# Designing a Nanobody Against a Sel1 Repeat Protein

The target is a Sel1 repeat protein from Candidatus Methanomethylophilus sp. 1R26, possibly one domain of a longer chain. Sel1 repeats are built from pairs of helices.

Target sequence: MYNLAVMYHEGEGVPKDPQKAAEWYGKASDAGHPEAQYNLGLMLLYGNEIPADPQKALSLFEKAAKAGVQDAKDAMKLARERLSDPEQ

The binder is a nanobody, numbered sequentially along the chain shown.

Starting design: QVQLQESGGGLVQAGGSLRLSCAASGRTSRIYLMGWFRQAPGKEREFVAAINSYFDVINYADSVKGRFTISRDNAKNTVYLQMNSLKPEDTAVYYCAASSSGLNFDREDYWGQGTQVTVSS

Predicted starting complex, target first:
């Protein structure tokens, strides 16, 4: 699941497809994969490839932080800032 | 992995302009934050400017505000630094950086080899 998400995200062996990458990251995230949680969180935080969703990004970063992804703590802070300023 | 290639450095008279470019290649889909640092001889590397893929400018160093402009092209994975009104104190090696975390820079991030900028008085 996670390796397939990375293949679609980077276009390795398949054409790049950020929507399929997010779907496979989502499946890996539901299975508890911490790096998939973090990566999907960044995609939703920045919103340059798929529609932004800072609330869902925050939830994913919380799971990744509990699983030991240190950068997820700083990512939660940024997601909260985006939620506090809901301007476009 | 991610590789960074800087270009656009050179020798310029004080008051002149240069535009630096940095193209990222390799596994670039997770490169959400890119920026520029510089290092003058005998000094520590200092932050110049950064921009994320949401086009937020993550500050400018006070010494370059109003003179330098950072921009990026997400489709080309390229960041630019337009340097105007150059001063001799801007003389340094300019380094491109790309964040591996997507949030901030550290020593374990991706760094280019640097491009020399020399501003003559």
């Amino acid at each position: 699941m996670y390796n397939l998400a990375v293949m679609y995200h980077e276009g390795e062996g398949v054409p790049k497809d950020p929507q399929k990458a997010a779907e496979w990251y989502g499946k890996a995230s539901d299975a508890g994969h911490p790096e998939a949680q973090y990566n999907l969180g960044l995609m939703l935080l920045y919103g340059n490839e798929i529609p932004a969703d800072p609330q869902k990004a925050l939830s994913l970063f919380e799971k990744a932080a509990k699983a030991g992804v240190q950068d997820a703590k700083d990512a939660m802070k940024l997601a909260r800032e985006r939620l506090s300023d809901p301007e476009q | 992995q991610v590789q960074l290639q800087e270009s656009g450095g050179g020798l310029v008279q004080a008051g002149g302009s240069l535009r630096l470019s940095c193209a990222a290649s390799g596994r670039t889909s997770r490169i959400y934050l890119m920026g520029w640092f510089r290092q003058a001889p005998g000094k520590e590397r200092e932050f110049v400017a950064a921009i994320n893929s949401y086009f937020d400018v993550i500050n400018y160093a006070d010494s370059v505000k109003g003179r330098f402009t950072i921009s990026r092209d997400n489709a080309k994975n390229t960041v630019y630094l337009q340097m105007n009104s150059l001063k001799p104190e801007d003389t340094a090696v300019y380094y491109c950086a790309a964040s591996s975390s997507g949030l901030n820079f550290d020593r374990e991030d991706y760094w280019g080899q640097g491009t020399q900028v020399t501003v003559s008085s």

Everything below, structures and outcomes alike, comes from computational prediction at the binding interface, not from measurement.

In the starting model, all three CDR loops touch the target. In CDR1, the binder's R27 forms a salt bridge with the target's E12, S29 hydrogen-bonds to H9 and E10, R30 to N39, and Y32 packs on L42 and Y46. In CDR2, N52 and Y54 pack on Y46, and D56 pairs with R82. In CDR3, S101 and L103 lie against D71, with L103 also reaching D74 and A75, while the backbone of G102 hydrogen-bonds to Y46.

## 1. R30T + S101Y

Is the double mutant R30T + S101Y, in CDR1 and CDR3, likely to make the binder stickier toward the target?

No, it is likely far less sticky than the starting design. R30 hydrogen-bonds to the target's N39, and S101 packs on D71 while its backbone bonds to Y38. In the mutant, neither new side chain has a reliable placement. Threonine is shorter and uncharged, and tyrosine much bulkier than serine, but the pair cannot be untangled.

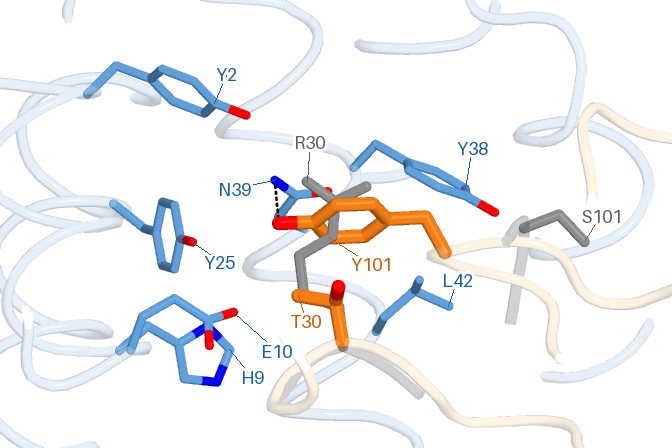
R30T + S101Y in close-up: old side chains gray, new ones orange, and the target's Y2, H9, E10, Y25, Y38, N39 and L42 blue. In every panel, a dashed line is a polar contact in that particular model; the text counts only contacts that most of the models share.

## 2. D106Y

In the computational model, does D106Y, in CDR3, tighten or loosen the complex with the target?

It tightens the complex, so Y106 is carried forward. D106 has no steady contact with the target, whereas Y106 packs on D71 and hydrogen-bonds to it. A likely reason is that the mutation removes a negative charge near the acidic D71 and adds a ring with a polar hydroxyl.

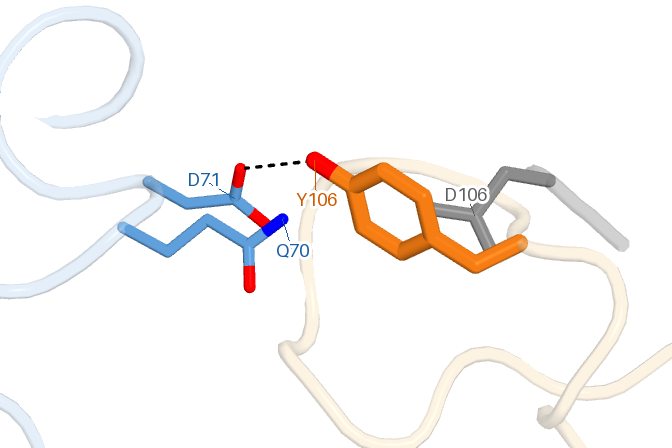
D106Y in close-up, with the target's Q70 and D71.

## 3. Y54Q

Is it true that Y54Q, in CDR2, would leave binding to the target unaffected?

No, predicted binding would rise, and Q54 joins Y106 in the best design so far. Y54 packs on the target's Y46, R82 and Q88. Q54 keeps the packing on Y46 and adds hydrogen bonds to that residue's backbone and to R82. The gain probably reflects glutamine's polar amide, which can bond while still covering Y46. Next door, the backbone of S53 also picks up a bond to N48.

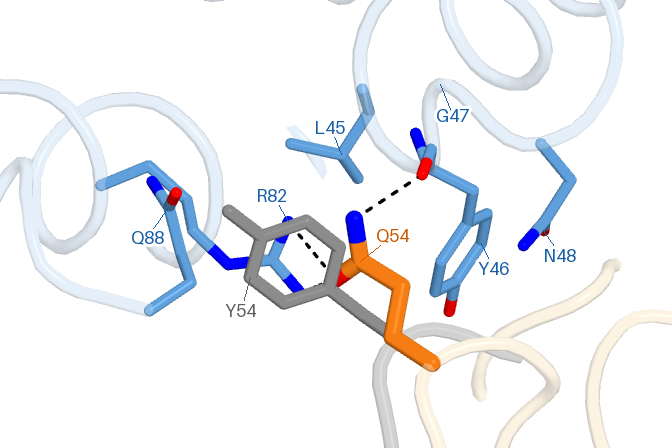
Y54Q in close-up, with the target's L45, Y46, G47, N48, R82 and Q88.

## 4. S29G + L103I

Suppose someone swapped in S29G + L103I, one mutation in CDR1 and one in CDR3. Would that be an upgrade for binding?

No, the model calls it a large downgrade, and the best design so far stands. S29 hydrogen-bonds to the target's H9, E10 and K16; G29, with no side chain to offer, holds no steady contact. I103 actually touches more than L103 did, adding L42 and D71. But the whole pose shifts, and R27 loses E10 and E12. Lost polar contacts at position 29 may be to blame, though the two mutations were not separated here.

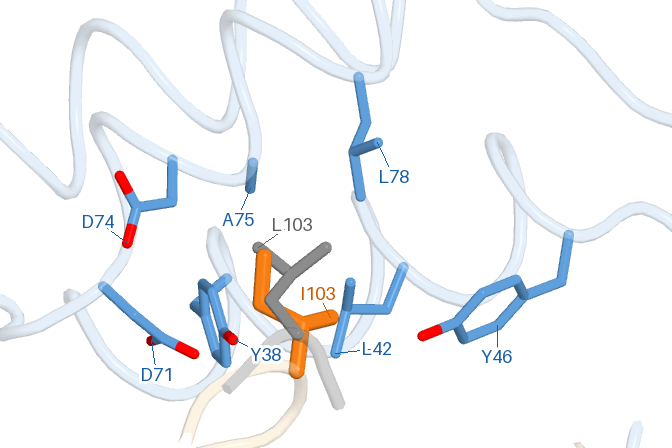
L103I in close-up, with the target's Y38, L42, Y46, D71, D74, A75 and L78.

## 5. Y32F

Does Y32F, in CDR1, reduce binding to the target?

Yes, it is predicted to reduce it sharply. Y32 packs on the target's L42 and Y46, and F32 differs only by lacking the hydroxyl, yet the model no longer places it with confidence. The contacts do not explain this, since that hydroxyl shows no hydrogen bond to the target.

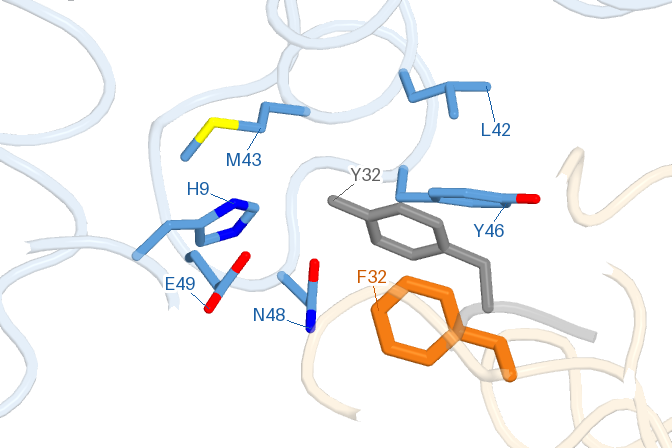
Y32F in close-up, with the target's H9, L42, M43, Y46, N48 and E49.

## 6. Y32H

Is Y32H, at the same CDR1 position, likely to make the binder stickier toward the target?

No, it is likely much less sticky than the best design so far. H32 leaves L42 and Y46 and instead packs on and hydrogen-bonds to the target's E10. The binder shifts, Q54 now reaches H9 and E10, and R27 loses its contacts with E10 and E12. Histidine's smaller, more polar ring is probably a poorer cover for L42 and Y46.

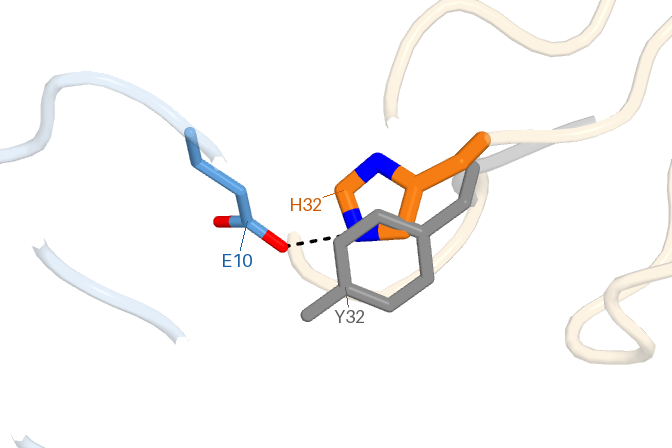
Y32H in close-up, with the old binder laid onto the new pose and the target's E10 shown.

## 7. L103I + Y106L

In the computational model, does L103I + Y106L, both in CDR3, tighten or loosen the complex with the target?

It tightens the complex, and I103 and L106 are both carried forward. I103 packs on the target's D71, D74, A75 and L78, a wider footprint than L103 had. L106 gives up Y106's contacts with Q70 and D71 and makes only slight contact with D74. Meanwhile R107 gains a salt bridge with D71 and a hydrogen bond to Q70. Arginine's positive charge suits D71, which may outweigh what Y106 gave up, but the credit belongs to the pair.

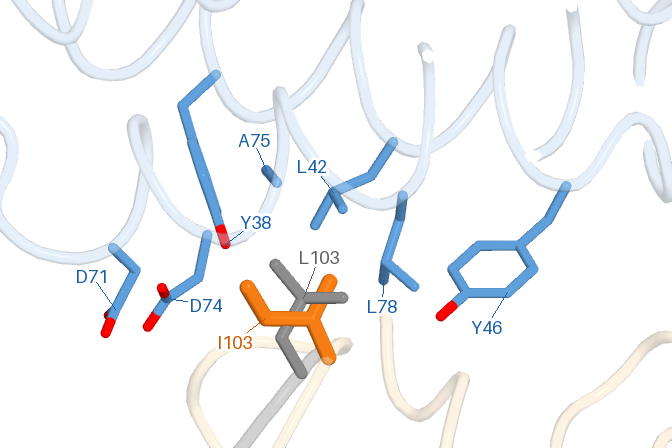
L103I in close-up, with the target's Y38, L42, Y46, D71, D74, A75 and L78.

## 8. R27Y

Is it true that R27Y, in CDR1, would leave binding to the target unaffected?

No, predicted binding would drop steeply. R27 packs on the target's E10 and E12 and forms a salt bridge with E12. Tyrosine is uncharged and cannot replace that bridge, which is the likely reason that Y27 finds no dependable position.

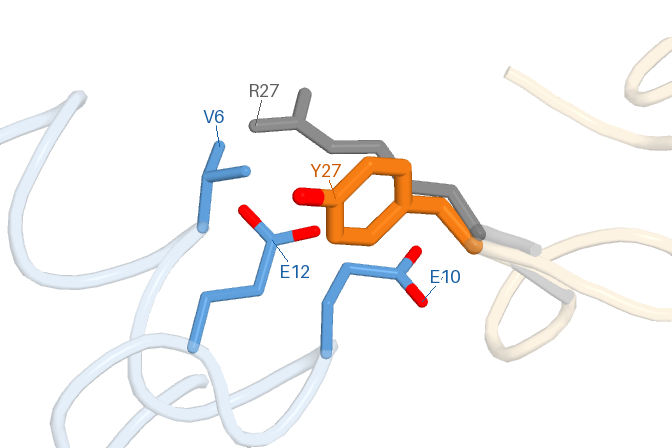
R27Y in close-up, the mutant laid onto the earlier design's pose, with the target's V6, E10 and E12.

## 9. N52M + L106N

Suppose someone swapped in N52M + L106N, in CDR2 and CDR3. Would that be an upgrade for binding?

No, it is a large predicted downgrade. N52 packs on the target's Y46, while M52 only grazes Y46 and R82. N106 has no steady contact, though L106 had little to lose. Around them, S53 loses its hydrogen bonds to N48 and R107 its bond to Q70, while R30 gains one to Y2. Trading polar asparagine for greasy methionine may disturb CDR2, but the mutations came together and the cause stays open.

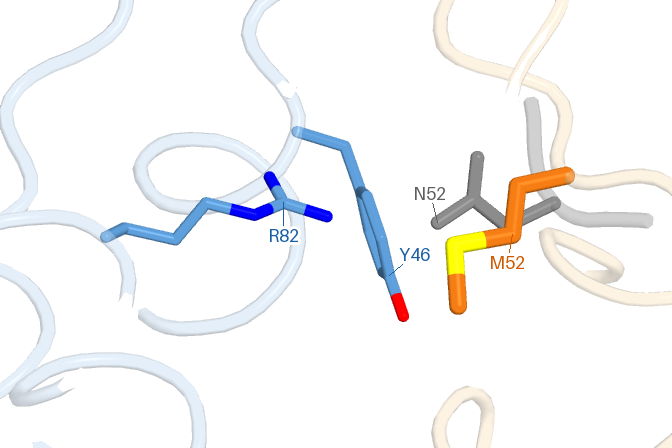
N52M in close-up, with the target's Y46 and R82.

## 10. R107K

Does R107K, in CDR3, reduce binding to the target?

Yes, it is predicted to reduce it, plainly though not drastically. R107 forms a salt bridge with the target's D71 and both packs on and hydrogen-bonds to Q70. K107 keeps the positive charge but holds no steady contact. Charge alone therefore seems insufficient here; arginine's larger head group, with more hydrogen-bonding capacity, probably matters.

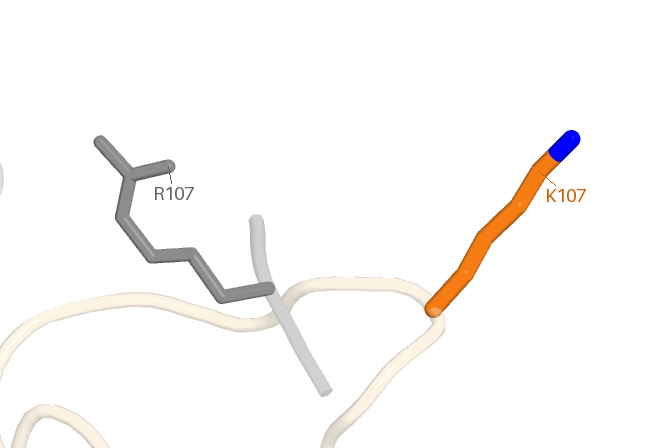
R107K in close-up, with the old binder laid onto the new pose and no target residue close enough to be drawn.

## 11. S101D + L106Q

Is S101D + L106Q, both in CDR3, likely to make the binder stickier toward the target?

No, it is likely less sticky than the best design so far. D101 keeps the backbone bond to the target's Y38 and the packing on D71, but now sets a negative charge beside D71's own. Q106 makes only slight contact with D71. R107 loses D71 and Q70 altogether, while I103 gains L42. Repulsion between the two acids is a plausible cause, though L106Q may contribute.

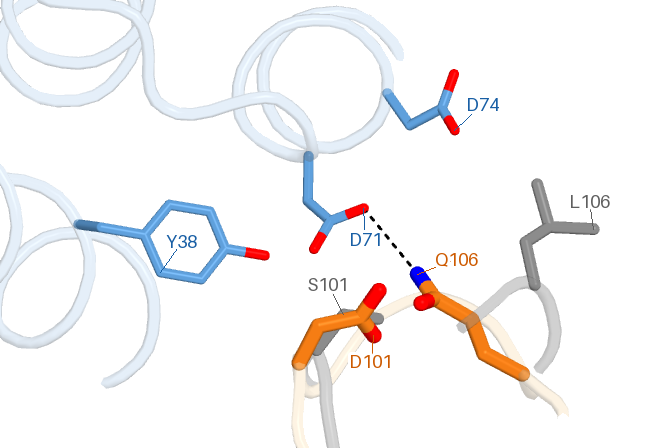
S101D + L106Q in close-up, with the target's Y38, D71 and D74.

## 12. Q54F

In the computational model, does Q54F, in CDR2, tighten or loosen the complex with the target?

It loosens the complex considerably. F54 packs on the target's L45, Y46 and R82, but both of Q54's hydrogen bonds, to R82 and to the backbone of Y46, are gone. S53 also loses N48, and R30 loses V6. Phenylalanine has no polar group with which to make such bonds, so extra packing apparently does not compensate.

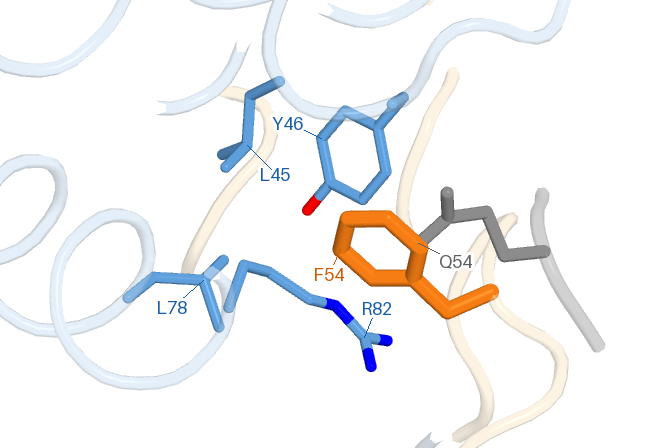
Q54F in close-up, with the target's L45, Y46, L78 and R82.

## 13. R27K + G102A

Is it true that R27K + G102A, in CDR1 and CDR3, would leave binding to the target unaffected?

No, predicted binding would drop a great deal. R27 bridges to the target's E12, and the backbone of G102 hydrogen-bonds to Y46. Neither K27 nor A102 is placed reliably. Lysine keeps the charge and alanine adds just a methyl group, so the contacts do not show which mutation does the damage.

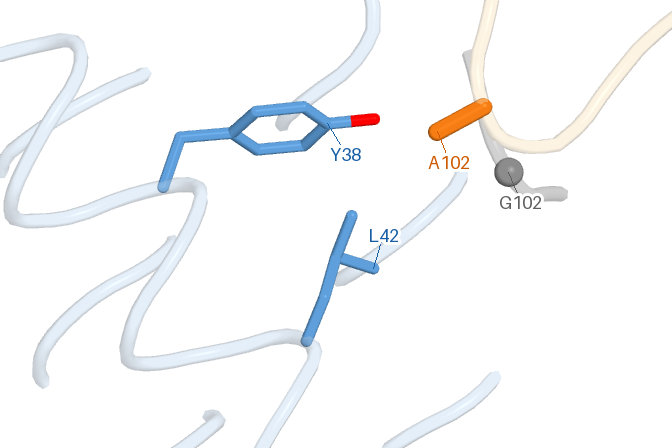
G102A in close-up, with the target's Y38 and L42.

## 14. I103K

Suppose someone swapped in I103K, in CDR3. Would that be an upgrade for binding?

No, the model predicts a severe downgrade. I103 packs on the target's D71, D74, A75 and L78. Lysine's positive charge might seem welcome beside two aspartates, yet K103 gets no trustworthy placement. The likely problem is burying a charge where the greasy A75 and L78 had a greasy partner.

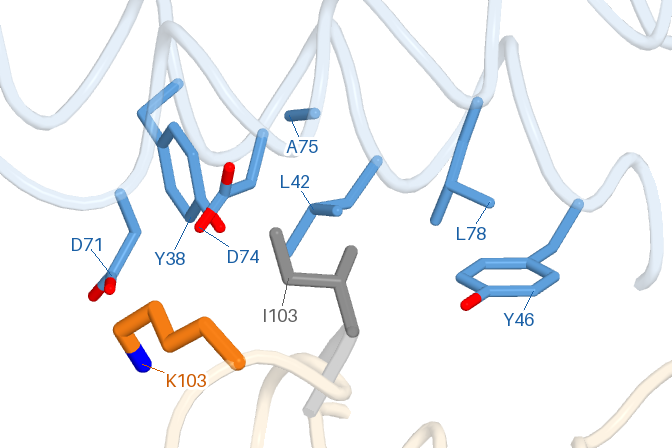
I103K in close-up, the mutant laid onto the earlier design's pose, with the target's Y38, L42, Y46, D71, D74, A75 and L78.

## 15. R30Y

Does R30Y, in CDR1, reduce binding to the target?

Yes, it is predicted to reduce it strongly. In the best design so far, R30 packs on the target's V6 and H9 and forms a salt bridge with E10. Y30 still has plenty to touch, packing on H9, E10 and N39 and hydrogen-bonding to Y25, but an uncharged ring cannot replace the salt bridge, which probably counts for more.

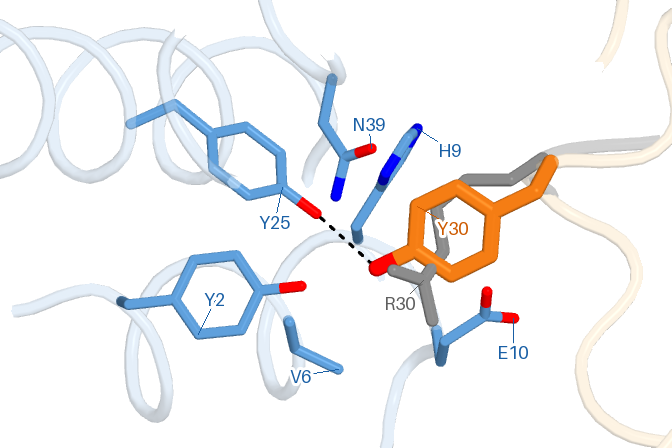
R30Y in close-up, with the target's Y2, V6, H9, E10, Y25 and N39.

## 16. R30H

Is R30H, at the same CDR1 position, likely to make the binder stickier toward the target?

No, it is likely less sticky, by a clear but not extreme margin. H30 hydrogen-bonds to the target's H9 and Y25 and packs on N39, but the packing on V6 and the salt bridge with E10 disappear. Histidine is mostly uncharged at neutral pH, so the same loss of charge is a reasonable explanation.

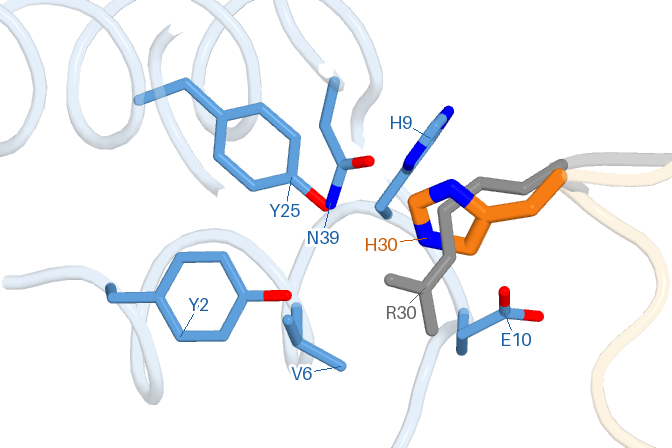
R30H in close-up, with the target's Y2, V6, H9, E10, Y25 and N39.

## 17. N104Y

In the computational model, does N104Y, in CDR3, tighten or loosen the complex with the target?

It loosens the complex severely. N104 hydrogen-bonds to the target's D74, and Y104 has no position the model trusts. Tyrosine does carry a hydroxyl, but it is far bulkier than asparagine and probably fits poorly in the same space.

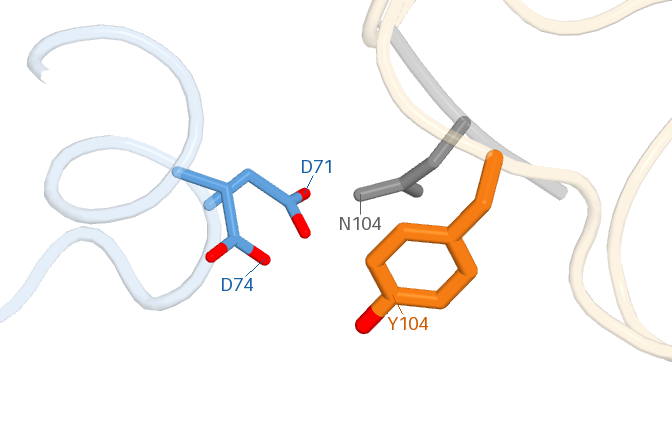
N104Y in close-up, the mutant laid onto the earlier design's pose, with the target's D71 and D74.

## 18. N104G

Is it true that N104G, at the same CDR3 position, would leave binding to the target unaffected?

No, predicted binding would again drop heavily. Glycine is small enough to avoid any crowding, but it has no side chain to hydrogen-bond to D74, and the model loses confidence in the loop's placement. Bulk alone is therefore not the whole story; the asparagine side chain itself seems to matter.

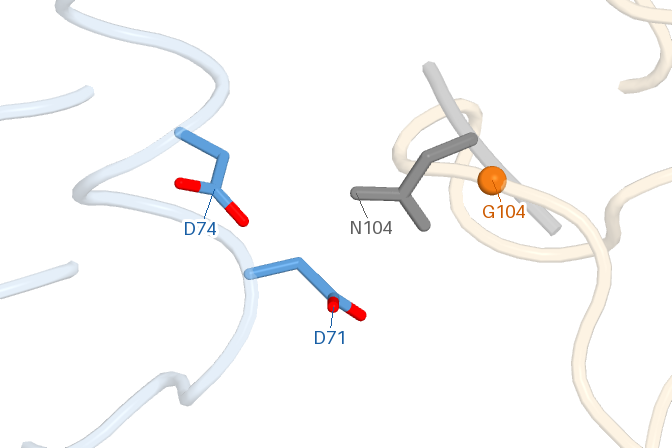
N104G in close-up, the mutant laid onto the earlier design's pose, with the target's D71 and D74.

## What this target wants from a binder

The best design overall is the one reached with L103I + Y106L. It carries Y54Q, L103I and D106L relative to the start, and is predicted to bind far better.

Final design: QVQLQESGGGLVQAGGSLRLSCAASGRTSRIYLMGWFRQAPGKEREFVAAINSQFDVINYADSVKGRFTISRDNAKNTVYLQMNSLKPEDTAVYYCAASSSGINFLREDYWGQGTQVTVSS

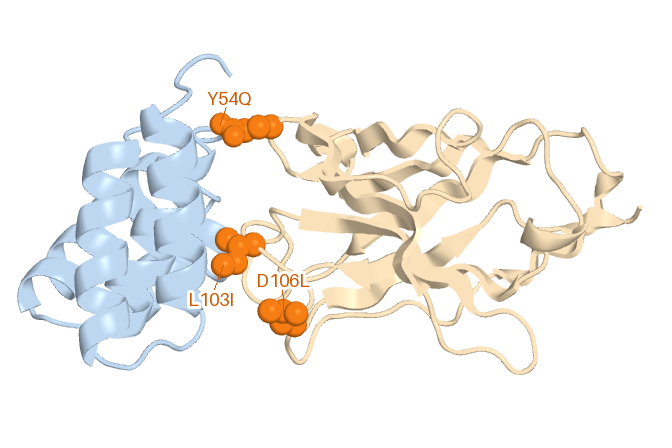
The whole final complex, target pale blue and binder pale orange, with the side chains that differ from the start as orange spheres.

The predictions favor arginine at three positions facing the target's acids: R27 for E12, R30 for E10 and R107 for D71. Uncharged replacements at 27 and 30 fare worse, and lysine falls short at 107; at 27, lysine was tried only alongside G102A.

Over the target's Y46, they favor Y32, which neither phenylalanine nor histidine replaces, and a polar Q54 that also bonds to R82, ahead of either aromatic tried there. At 103, a greasy side chain suits A75 and L78, and lysine does not. N104 is best kept for D74.

Position 106 is more forgiving: tyrosine improves on aspartate, and leucine does well alongside I103. Keeping S29, N52, S101 and G102 looks prudent, but their mutations were only tried in pairs, so the evidence is weaker. Above all, avoid adding negative charge near D71, and avoid trading a charged or hydrogen-bonding contact for mere packing.